# Fitting a helical minibinder to a Halomonas PAS domain protein

The chosen site on this PAS domain-containing protein from Halomonas sp. posed a problem of mixed chemistry. A nonpolar helical patch, formed by Val61, Leu62, Gly65, Leu66 and Tyr69, lay among polar and charged groups, including Thr58, Arg70, His81, Glu83 and Arg118. A binder had to cover the greasy surface while compensating any polar group it took out of water. All structures here were computed, as was every verdict on whether binding rose, fell or held steady.

Target sequence: MSIGPVELAHFWDLSPTGHAVVDEHGILLAANRTLANWMEEPPAALIGSPASELFTPTSRVLYLGLLAYRLAVGSRAEEIHLELAIPGGIPMPVLCSGRRIRYQGAHLVLLTLQEFSRKHAFEKEILEARQASEQHLKQREAR

Starting binder sequence: GMNEAEIRAALLELDLEISDNSTFAIYHRYDLPDEVAKAEEQIRRDIAELAKLQPELAEVLRRRQ

This is the structural model for those sequences.
Amino acid sequence: MSIGPVELAHFWDLSPTGHAVVDEHGILLAANRTLANWMEEPPAALIGSPASELFTPTSRVLYLGLLAYRLAVGSRAEEIHLELAIPGGIPMPVLCSGRRIRYQGAHLVLLTLQEFSRKHAFEKEILEARQASEQHLKQREAR
Amino acid sequence: GMNEAEIRAALLELDLEISDNSTFAIYHRYDLPDEVAKAEEQIRRDIAELAKLQPELAEVLRRRQ
């Protein structure tokens, strides 16, 4: 079995996570097949458009404001809750992470978009609140 | 104005509040639409404030030179 650049490009295209490359002006340079399928477009149709247009109106504000801020501060933005604007469908909730890199004298942003269910997001918040409460009680009991 | 530490603290609070409201809006979009609308409006106000504070931080850091 041989895994080289051509195979890695193919694996990127088939990743269960959406992937995109965005230039320093916010324009999509690349989108994997998974992301394109969610948007019901071929990848070539997404390239050249603002990455912010993938998202619902509120999520565009988050993308342009919060994601851009986190990338400027630390070159990384992790697990920002956004919604993809699905043609003719219900917005798709995603966890958006990004990393700013230098490439050939310019800055690019590598994006990942991980699909999640609204039910799982609520359950995660409930579990985290329970864990915090339990930790607080243990600290009081140990006194 | 605010000093560097105060601006950084305000930016962190805005970041956390925006994240919390974003999660709330996604989870409750269909069962609490009025509360989601409030959260989305707060997101917009907080993003505007974040955008205001970023250049203020840059100016404070510039003056230290």

The 65-residue binder ran its first helix along the site, from the target's Tyr69 to its Phe122, while the second helix faced the stretch from Thr58 to Tyr69. Each variant was made from the best design so far, the incumbent, and compared with it.

## The first helix and the Arg70 edge

Swapping binder Asp31 to Asn was predicted to be beneficial, and this variant became the incumbent. Neither side chain, late in the first helix, kept a steady hold on the target. The swap removed a negative charge with little change in shape, but no direct contact explained the gain.

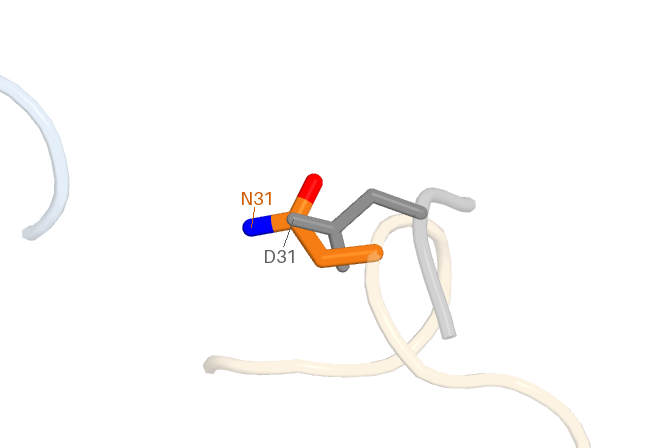
Asp31 to Asn, with the old side chain gray and the new one orange; target residues, blue in other close-ups, are too distant to appear. These views use one predicted model apiece and draw its polar contacts as dashes; the text goes by what most predictions agree on, which may be fewer bonds.

Asp15 to Phe, together with Thr23 to Val, sent computed binding sharply down. In the first helix, Asp15 had formed a salt bridge with the target's Arg70, and Thr23 a hydrogen bond with its His81. Neither replacement could make those polar interactions, and the variant had no reliable pose. Either swap could have been responsible.

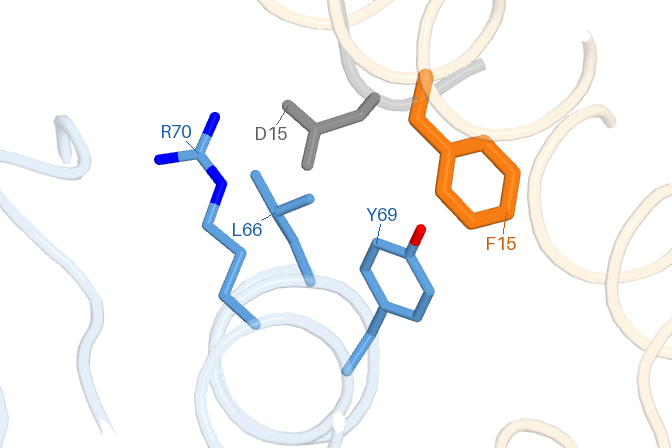
Asp15 to Phe, laid onto the earlier pose, beside target Leu66, Tyr69 and Arg70.

The variant carrying Ser19 to Ala ranked far worse. The serine had hydrogen-bonded to the target's Arg70, whereas alanine only grazed Arg70 and Leu66. Binder Asp15 regained packing on target Leu66, and binder Ser22 a hydrogen bond to the His81 backbone, evidently without making up the loss. Since only a hydroxyl was removed, that group probably helped secure this pose.

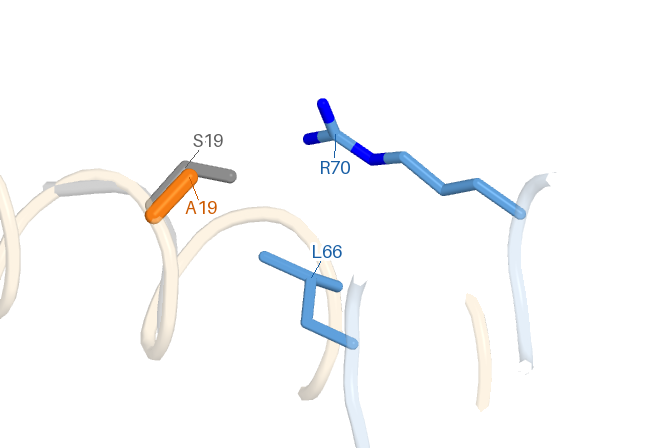
Ser19 to Ala, with target Leu66 and Arg70.

With Asp15 to Ala and Arg44 to Ile, the design was expected to be a much weaker binder. Alanine gave up the salt bridge to the target's Arg70. In the second helix, Arg44 had hydrogen-bonded to target Thr58 and lain against Val61, and isoleucine offered neither its reach nor its donors. No dependable pose emerged, and the two losses could not be separated.

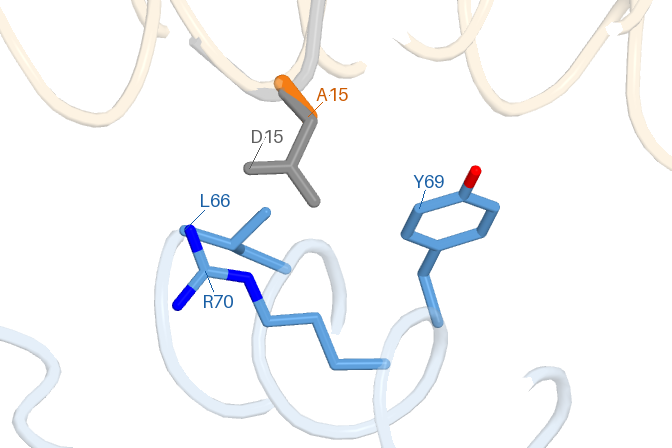
Asp15 to Ala, overlaid on the earlier pose, near target Leu66, Tyr69 and Arg70.

## The strand around His81

Ser22 to Trp and Ile26 to Thr were together predicted to be strongly deleterious. Ser22 had rested on the target's Leu62, while Ile26 covered His81, Leu82 and Glu83 and hydrogen-bonded through its backbone to Arg118. Tryptophan may have been too bulky, or threonine too small and polar to cover the strand; the pose was too uncertain to tell.

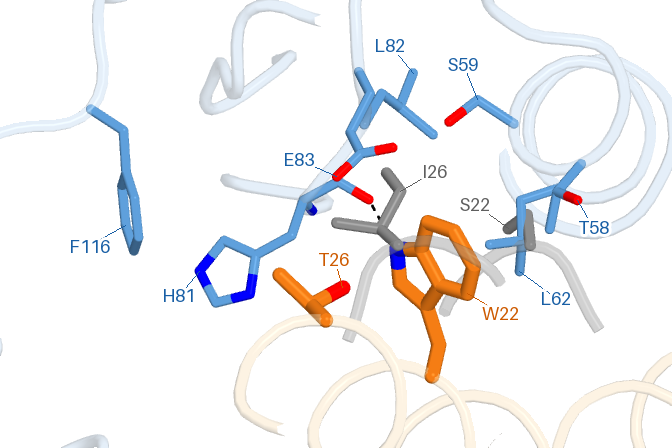
Ser22 to Trp and Ile26 to Thr, with target residues including Leu62, His81, Leu82 and Glu83.

## The helical patch and its borders

A variant combining Asp15 to Gly, Arg44 to Glu and Ile47 to Val ranked much worse. It surrendered the salt bridge to the target's Arg70, replaced the arginine that met Thr58 and Val61, and shortened the second-helix side chain covering Val61, Gly65 and Leu66. Glycine also tends to destabilize helices. With no credible pose, none of these could be singled out.

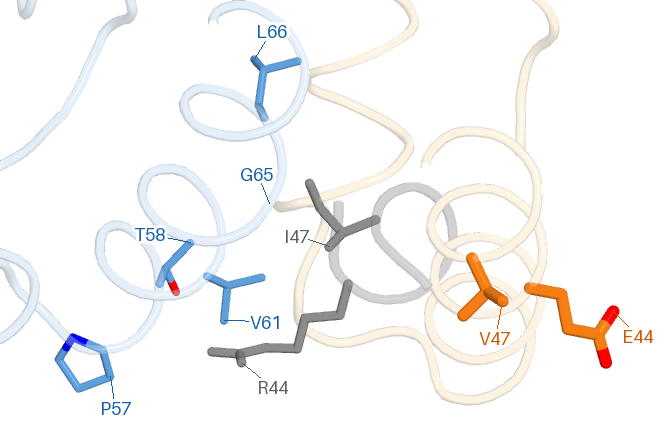
Arg44 to Glu and Ile47 to Val, laid onto the earlier pose, near target Thr58, Val61, Gly65 and Leu66.

For Leu11 to Gln with Leu50 to Ile, computed binding fell steeply. The two leucines, one from each helix, had both leaned on the target's Tyr69. Glutamine introduced a polar amide and isoleucine moved a branch toward the backbone. Either might have spoiled the fit against the ring, and the variant could not be placed with confidence.

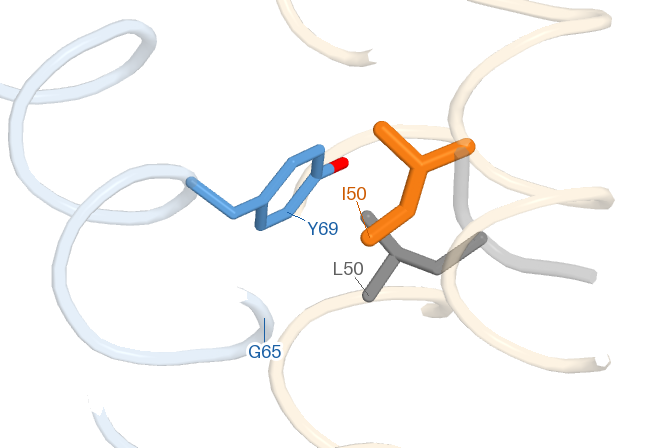
Leu50 to Ile, beside target Gly65 and Tyr69.

Leu11 to Met, His28 to Asn and Leu50 to Val made up a variant expected to be a far weaker binder. His28, in the first helix, had no lasting target contact, and the other swaps again altered both leucines at the target's Tyr69. The pose was unreliable even though both replacements were nonpolar, suggesting that shape mattered there, although an indirect effect of Asn28 remained possible.

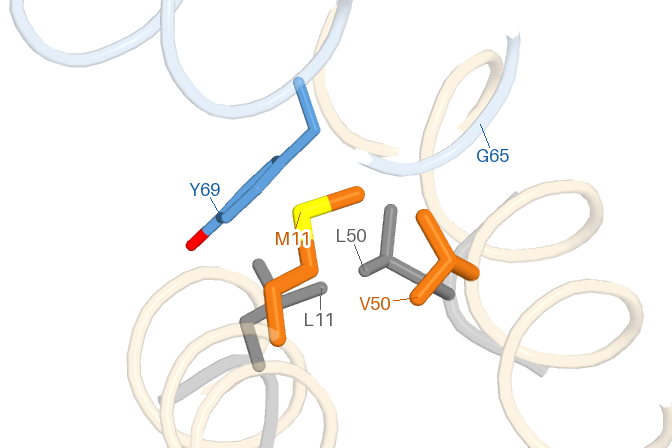
Leu11 to Met and Leu50 to Val, with target Gly65 and Tyr69.

The combination of Leu11 to Phe, Arg29 to Met and Ile47 to Leu was predicted to be highly deleterious. It enlarged the side chain at the target's Tyr69 and reshaped the one over Val61, Gly65 and Leu66. Arg29, late in the first helix, had packed against and salt-bridged target Glu83, a pairing uncharged methionine could not keep. No trustworthy pose showed which change mattered most.

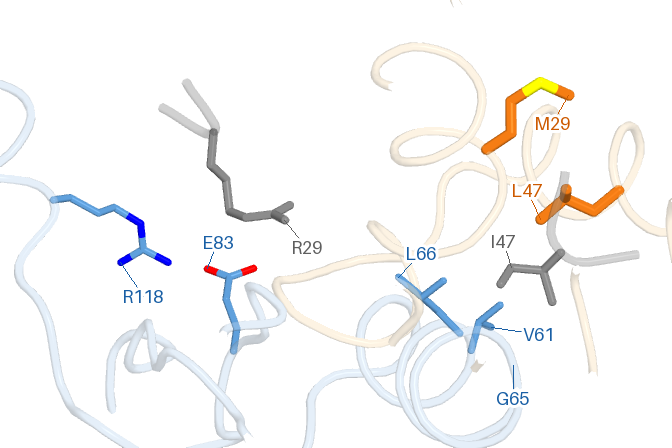
Arg29 to Met and Ile47 to Leu, overlaid on the earlier pose, with target Val61, Gly65, Leu66, Glu83 and Arg118.

## The polar rim at Glu83 and Thr58

Arg29 to Glu with Tyr30 to Glu ranked far below the incumbent. Arg29 had paired with the target's Glu83, and Tyr30 had rested on Ile90 in a target loop. Two carboxylates replaced a complementary charge and an aromatic ring, so repulsion from Glu83 and lost packing were both plausible causes. The variant found no convincing pose.

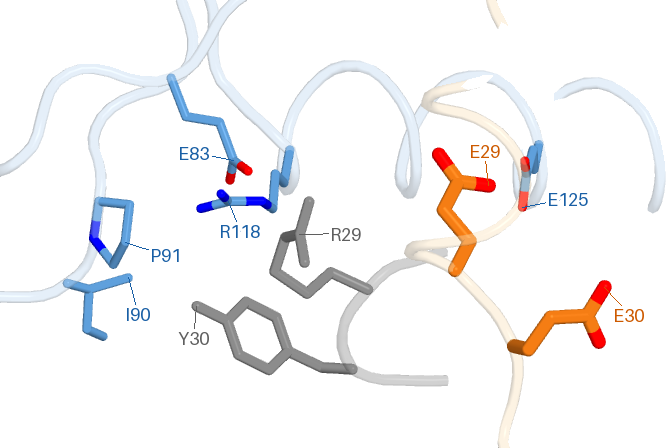
Arg29 to Glu and Tyr30 to Glu, laid onto the earlier pose, near target Glu83, Ile90 and Arg118.

Computed binding also dropped heavily with Leu11 to Met and Arg44 to Glu, and the pose became uncertain. Leu11 had touched the target's Tyr69, and Arg44 its Thr58 and Val61. Methionine is more flexible than leucine, while glutamate is shorter than arginine and opposite in charge. Each swap had appeared in an earlier low-ranking variant, but neither was tested alone.

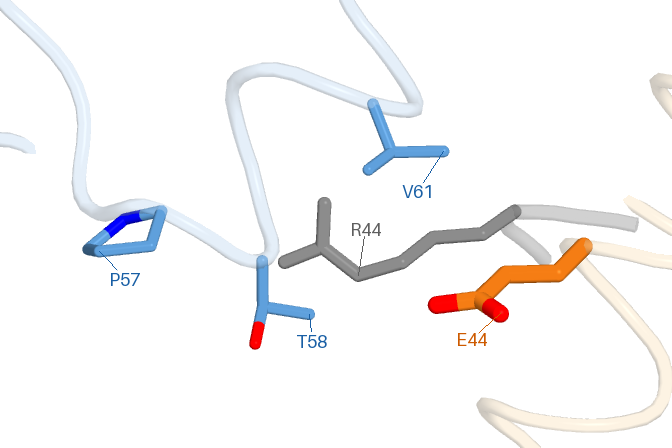
Arg44 to Glu, beside target Pro57, Thr58 and Val61.

## The middle of the first helix

Asp15 to Tyr, Asn21 to Leu and Ser22 to Asn gave an expected stronger binder, which became the incumbent with all three swaps. The pose shifted. Tyr15 traded the salt bridge with the target's Arg70 for packing on Val61 and Gly65, where glycine's lack of a side chain presumably left room for a ring. Leu21 reached target His136, whereas Asn21 had no steady partner. Asn22 kept the contact with target Leu62, added Thr58 and hydrogen-bonded to the His81 backbone.

Elsewhere, binder Leu12 met the target's Tyr69. Binder Ile18 moved from target Leu66 to Leu62, and Ser19 also settled on Leu62, giving up its hydrogen bond to Arg70. Binder Ile26 lost touch with target Leu82. The Arg70 interactions thus appeared dispensable in the new arrangement, though no single swap could be credited.

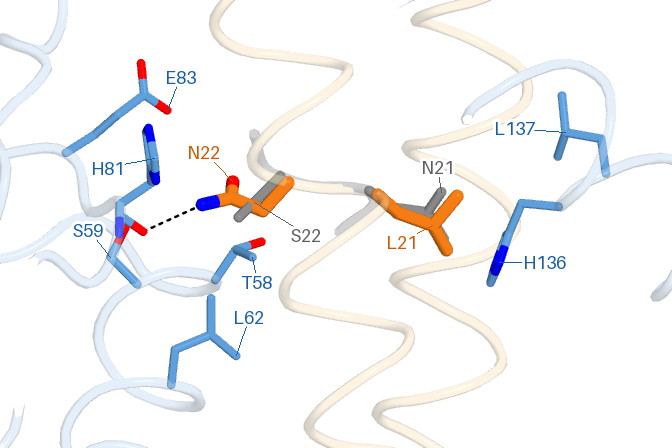
Asn21 to Leu and Ser22 to Asn, with the old binder laid onto the new pose, near target Thr58, Leu62, His81 and His136.

## The periphery

Ala25 to Val with Ala48 to Glu was predicted to be neutral, and the incumbent stayed. Neither position, one in each helix, held a steady target contact before or after. This probably explained why added bulk and charge were tolerated.

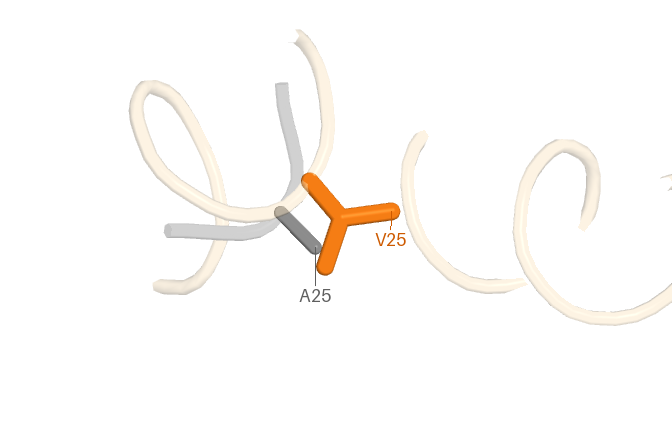
Ala25 to Val, with no target residue near enough to be drawn.

After Arg64 to Glu, near the binder's C terminus, computed binding was about the same, and the swap was not kept. Arginine had salt-bridged the target's Glu53 while lying near its like-charged Arg60. Glutamate reversed this, pairing with Arg60, sitting near Glu53 and adding hydrogen bonds to Ser52 and through the backbone with Arg60. Binder Tyr30 lost a hydrogen bond to target Arg118. Either charge met both attraction and repulsion, which may have evened the balance.

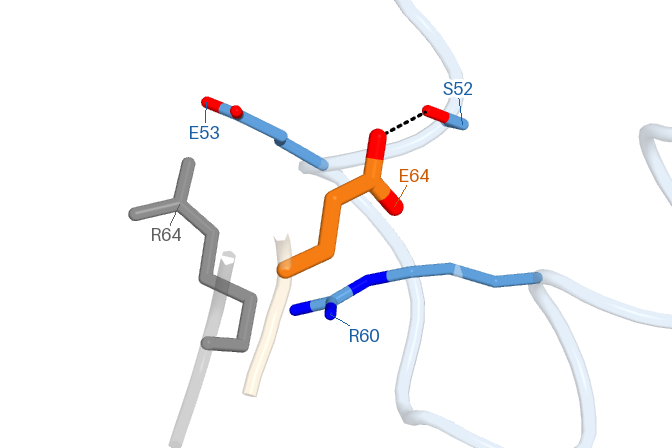
Arg64 to Glu, with target Ser52, Glu53 and Arg60.

The variant with Ile7 to Leu and Asp46 to Glu ranked better and took over as incumbent. Neither position, in the first and second helix respectively, steadily touched the target before or after. Binder Tyr15 gained packing on target Leu66, while binder Leu61 left target Val61 and Arg64 left Glu53. Both new residues generally favor helices more than the old, so an indirect effect was plausible but unproven.

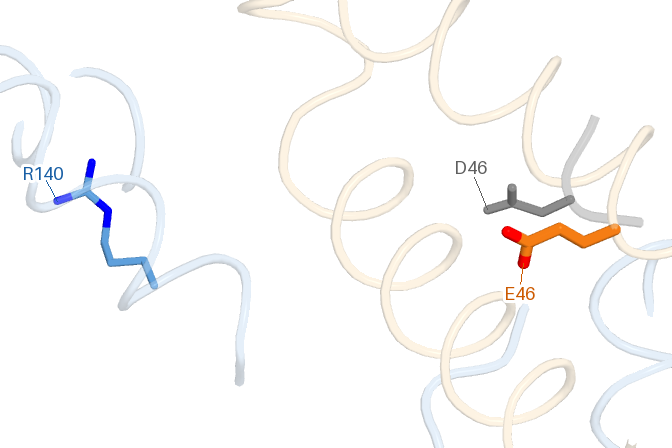
Asp46 to Glu, with target Arg140.

## From Leu62 to Arg118

Ile18 to Met with Phe24 to Trp was predicted to be severely deleterious. Ile18 had packed against the target's Leu62, while Phe24, on the same helix, had no steady partner. Flexible methionine may have fitted less snugly, or the larger ring may have disturbed the binder; no reliable pose was available to decide.

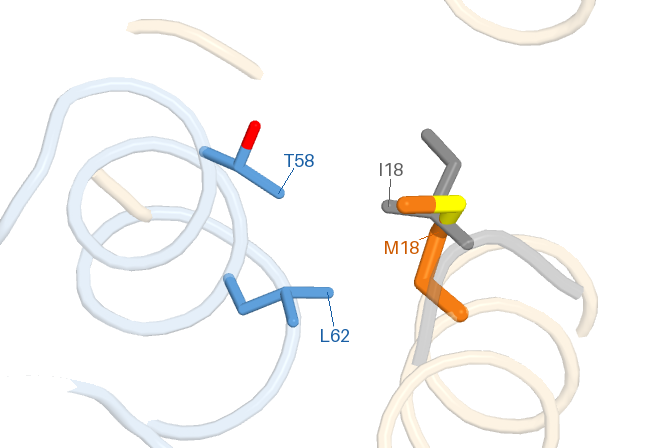
Ile18 to Met, laid onto the earlier pose, beside target Thr58 and Leu62.

Arg29 to Ala, on its own, was expected to yield a much weaker binder. It removed the salt bridge to the target's Glu83, and the pose became doubtful. Any relief of repulsion from target Arg118 evidently did not compensate. This isolated swap pointed to the ion pair as an anchor, consistent with the earlier methionine and glutamate variants.

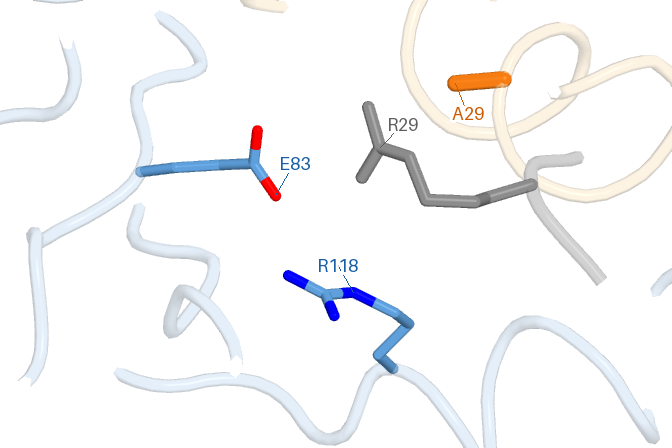
Arg29 to Ala, overlaid on the earlier pose, with target Glu83 and Arg118.

With Ile26 to Lys and His28 to Tyr, computed binding went far down. Ile26 had nestled against the target's His81, Glu83 and Phe116, and His28 now lay against its Glu125. Lysine may have put a charge where nonpolar bulk was needed, but the tyrosine could also have contributed, and the pose was unresolved.

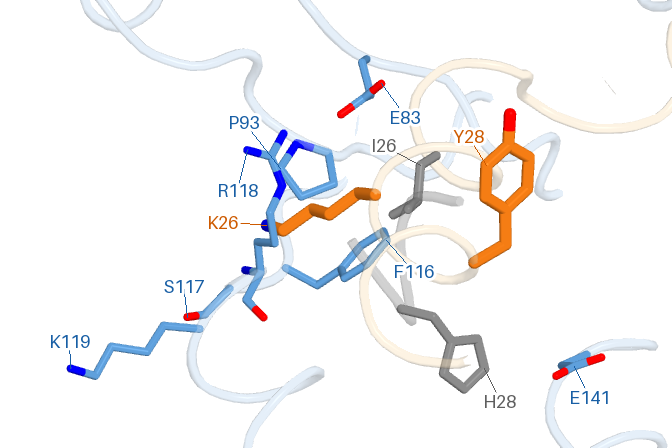
Ile26 to Lys and His28 to Tyr, laid onto the earlier pose, near target Glu83, Phe116 and Arg118.

## What the site asked of a binder

The best design overall carried Leu7, Tyr15, Leu21, Asn22, Asn31 and Glu46. It ranked far better than the start, and its interface was predicted with confidence.

Final binder sequence: GMNEAELRAALLELYLEISDLNTFAIYHRYNLPDEVAKAEEQIRREIAELAKLQPELAEVLRRRQ

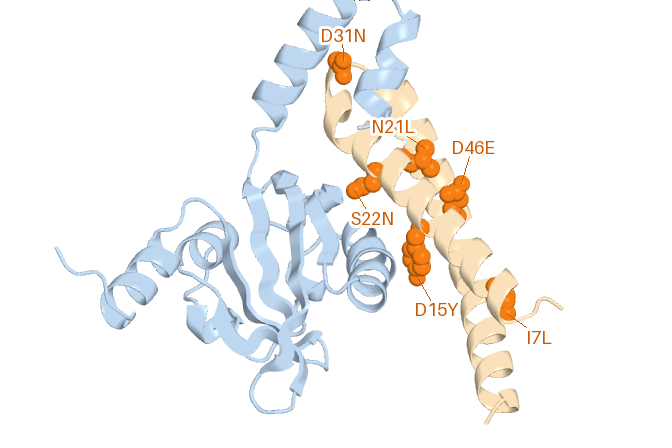
The final complex, with the target pale blue, the binder pale orange and side chains that differ from the start as orange spheres.

The predictions favored a first helix that covered the target's helical patch with nonpolar side chains: Leu12 on Tyr69, Tyr15 across Val61, Gly65 and Leu66, Leu16 on Leu66, and Ile18 on Leu62. From the second helix, Ile43 and Ile47 added packing on target Thr58 and Val61.

Toward the strand, the favored chemistry was mixed. Binder Asn22 offered an amide near the target's His81 backbone, and Ile26 gave branched nonpolar bulk against His81, Glu83 and Phe116. Binder Tyr27 and Tyr30 combined packing with hydrogen bonds to target His81 and Arg118, respectively. The clearest single preference was for arginine at binder position 29, opposite target Glu83.

The predictions argued against removing that positive charge, or stripping the hydroxyl from binder Ser19 while it engaged target Arg70. They also disfavored polar replacements for binder Ile26 and changes to Leu11, Ile18, Arg44, Ile47 or Leu50, although that evidence came only from combined swaps. Binder positions 25, 48 and 64 appeared more forgiving.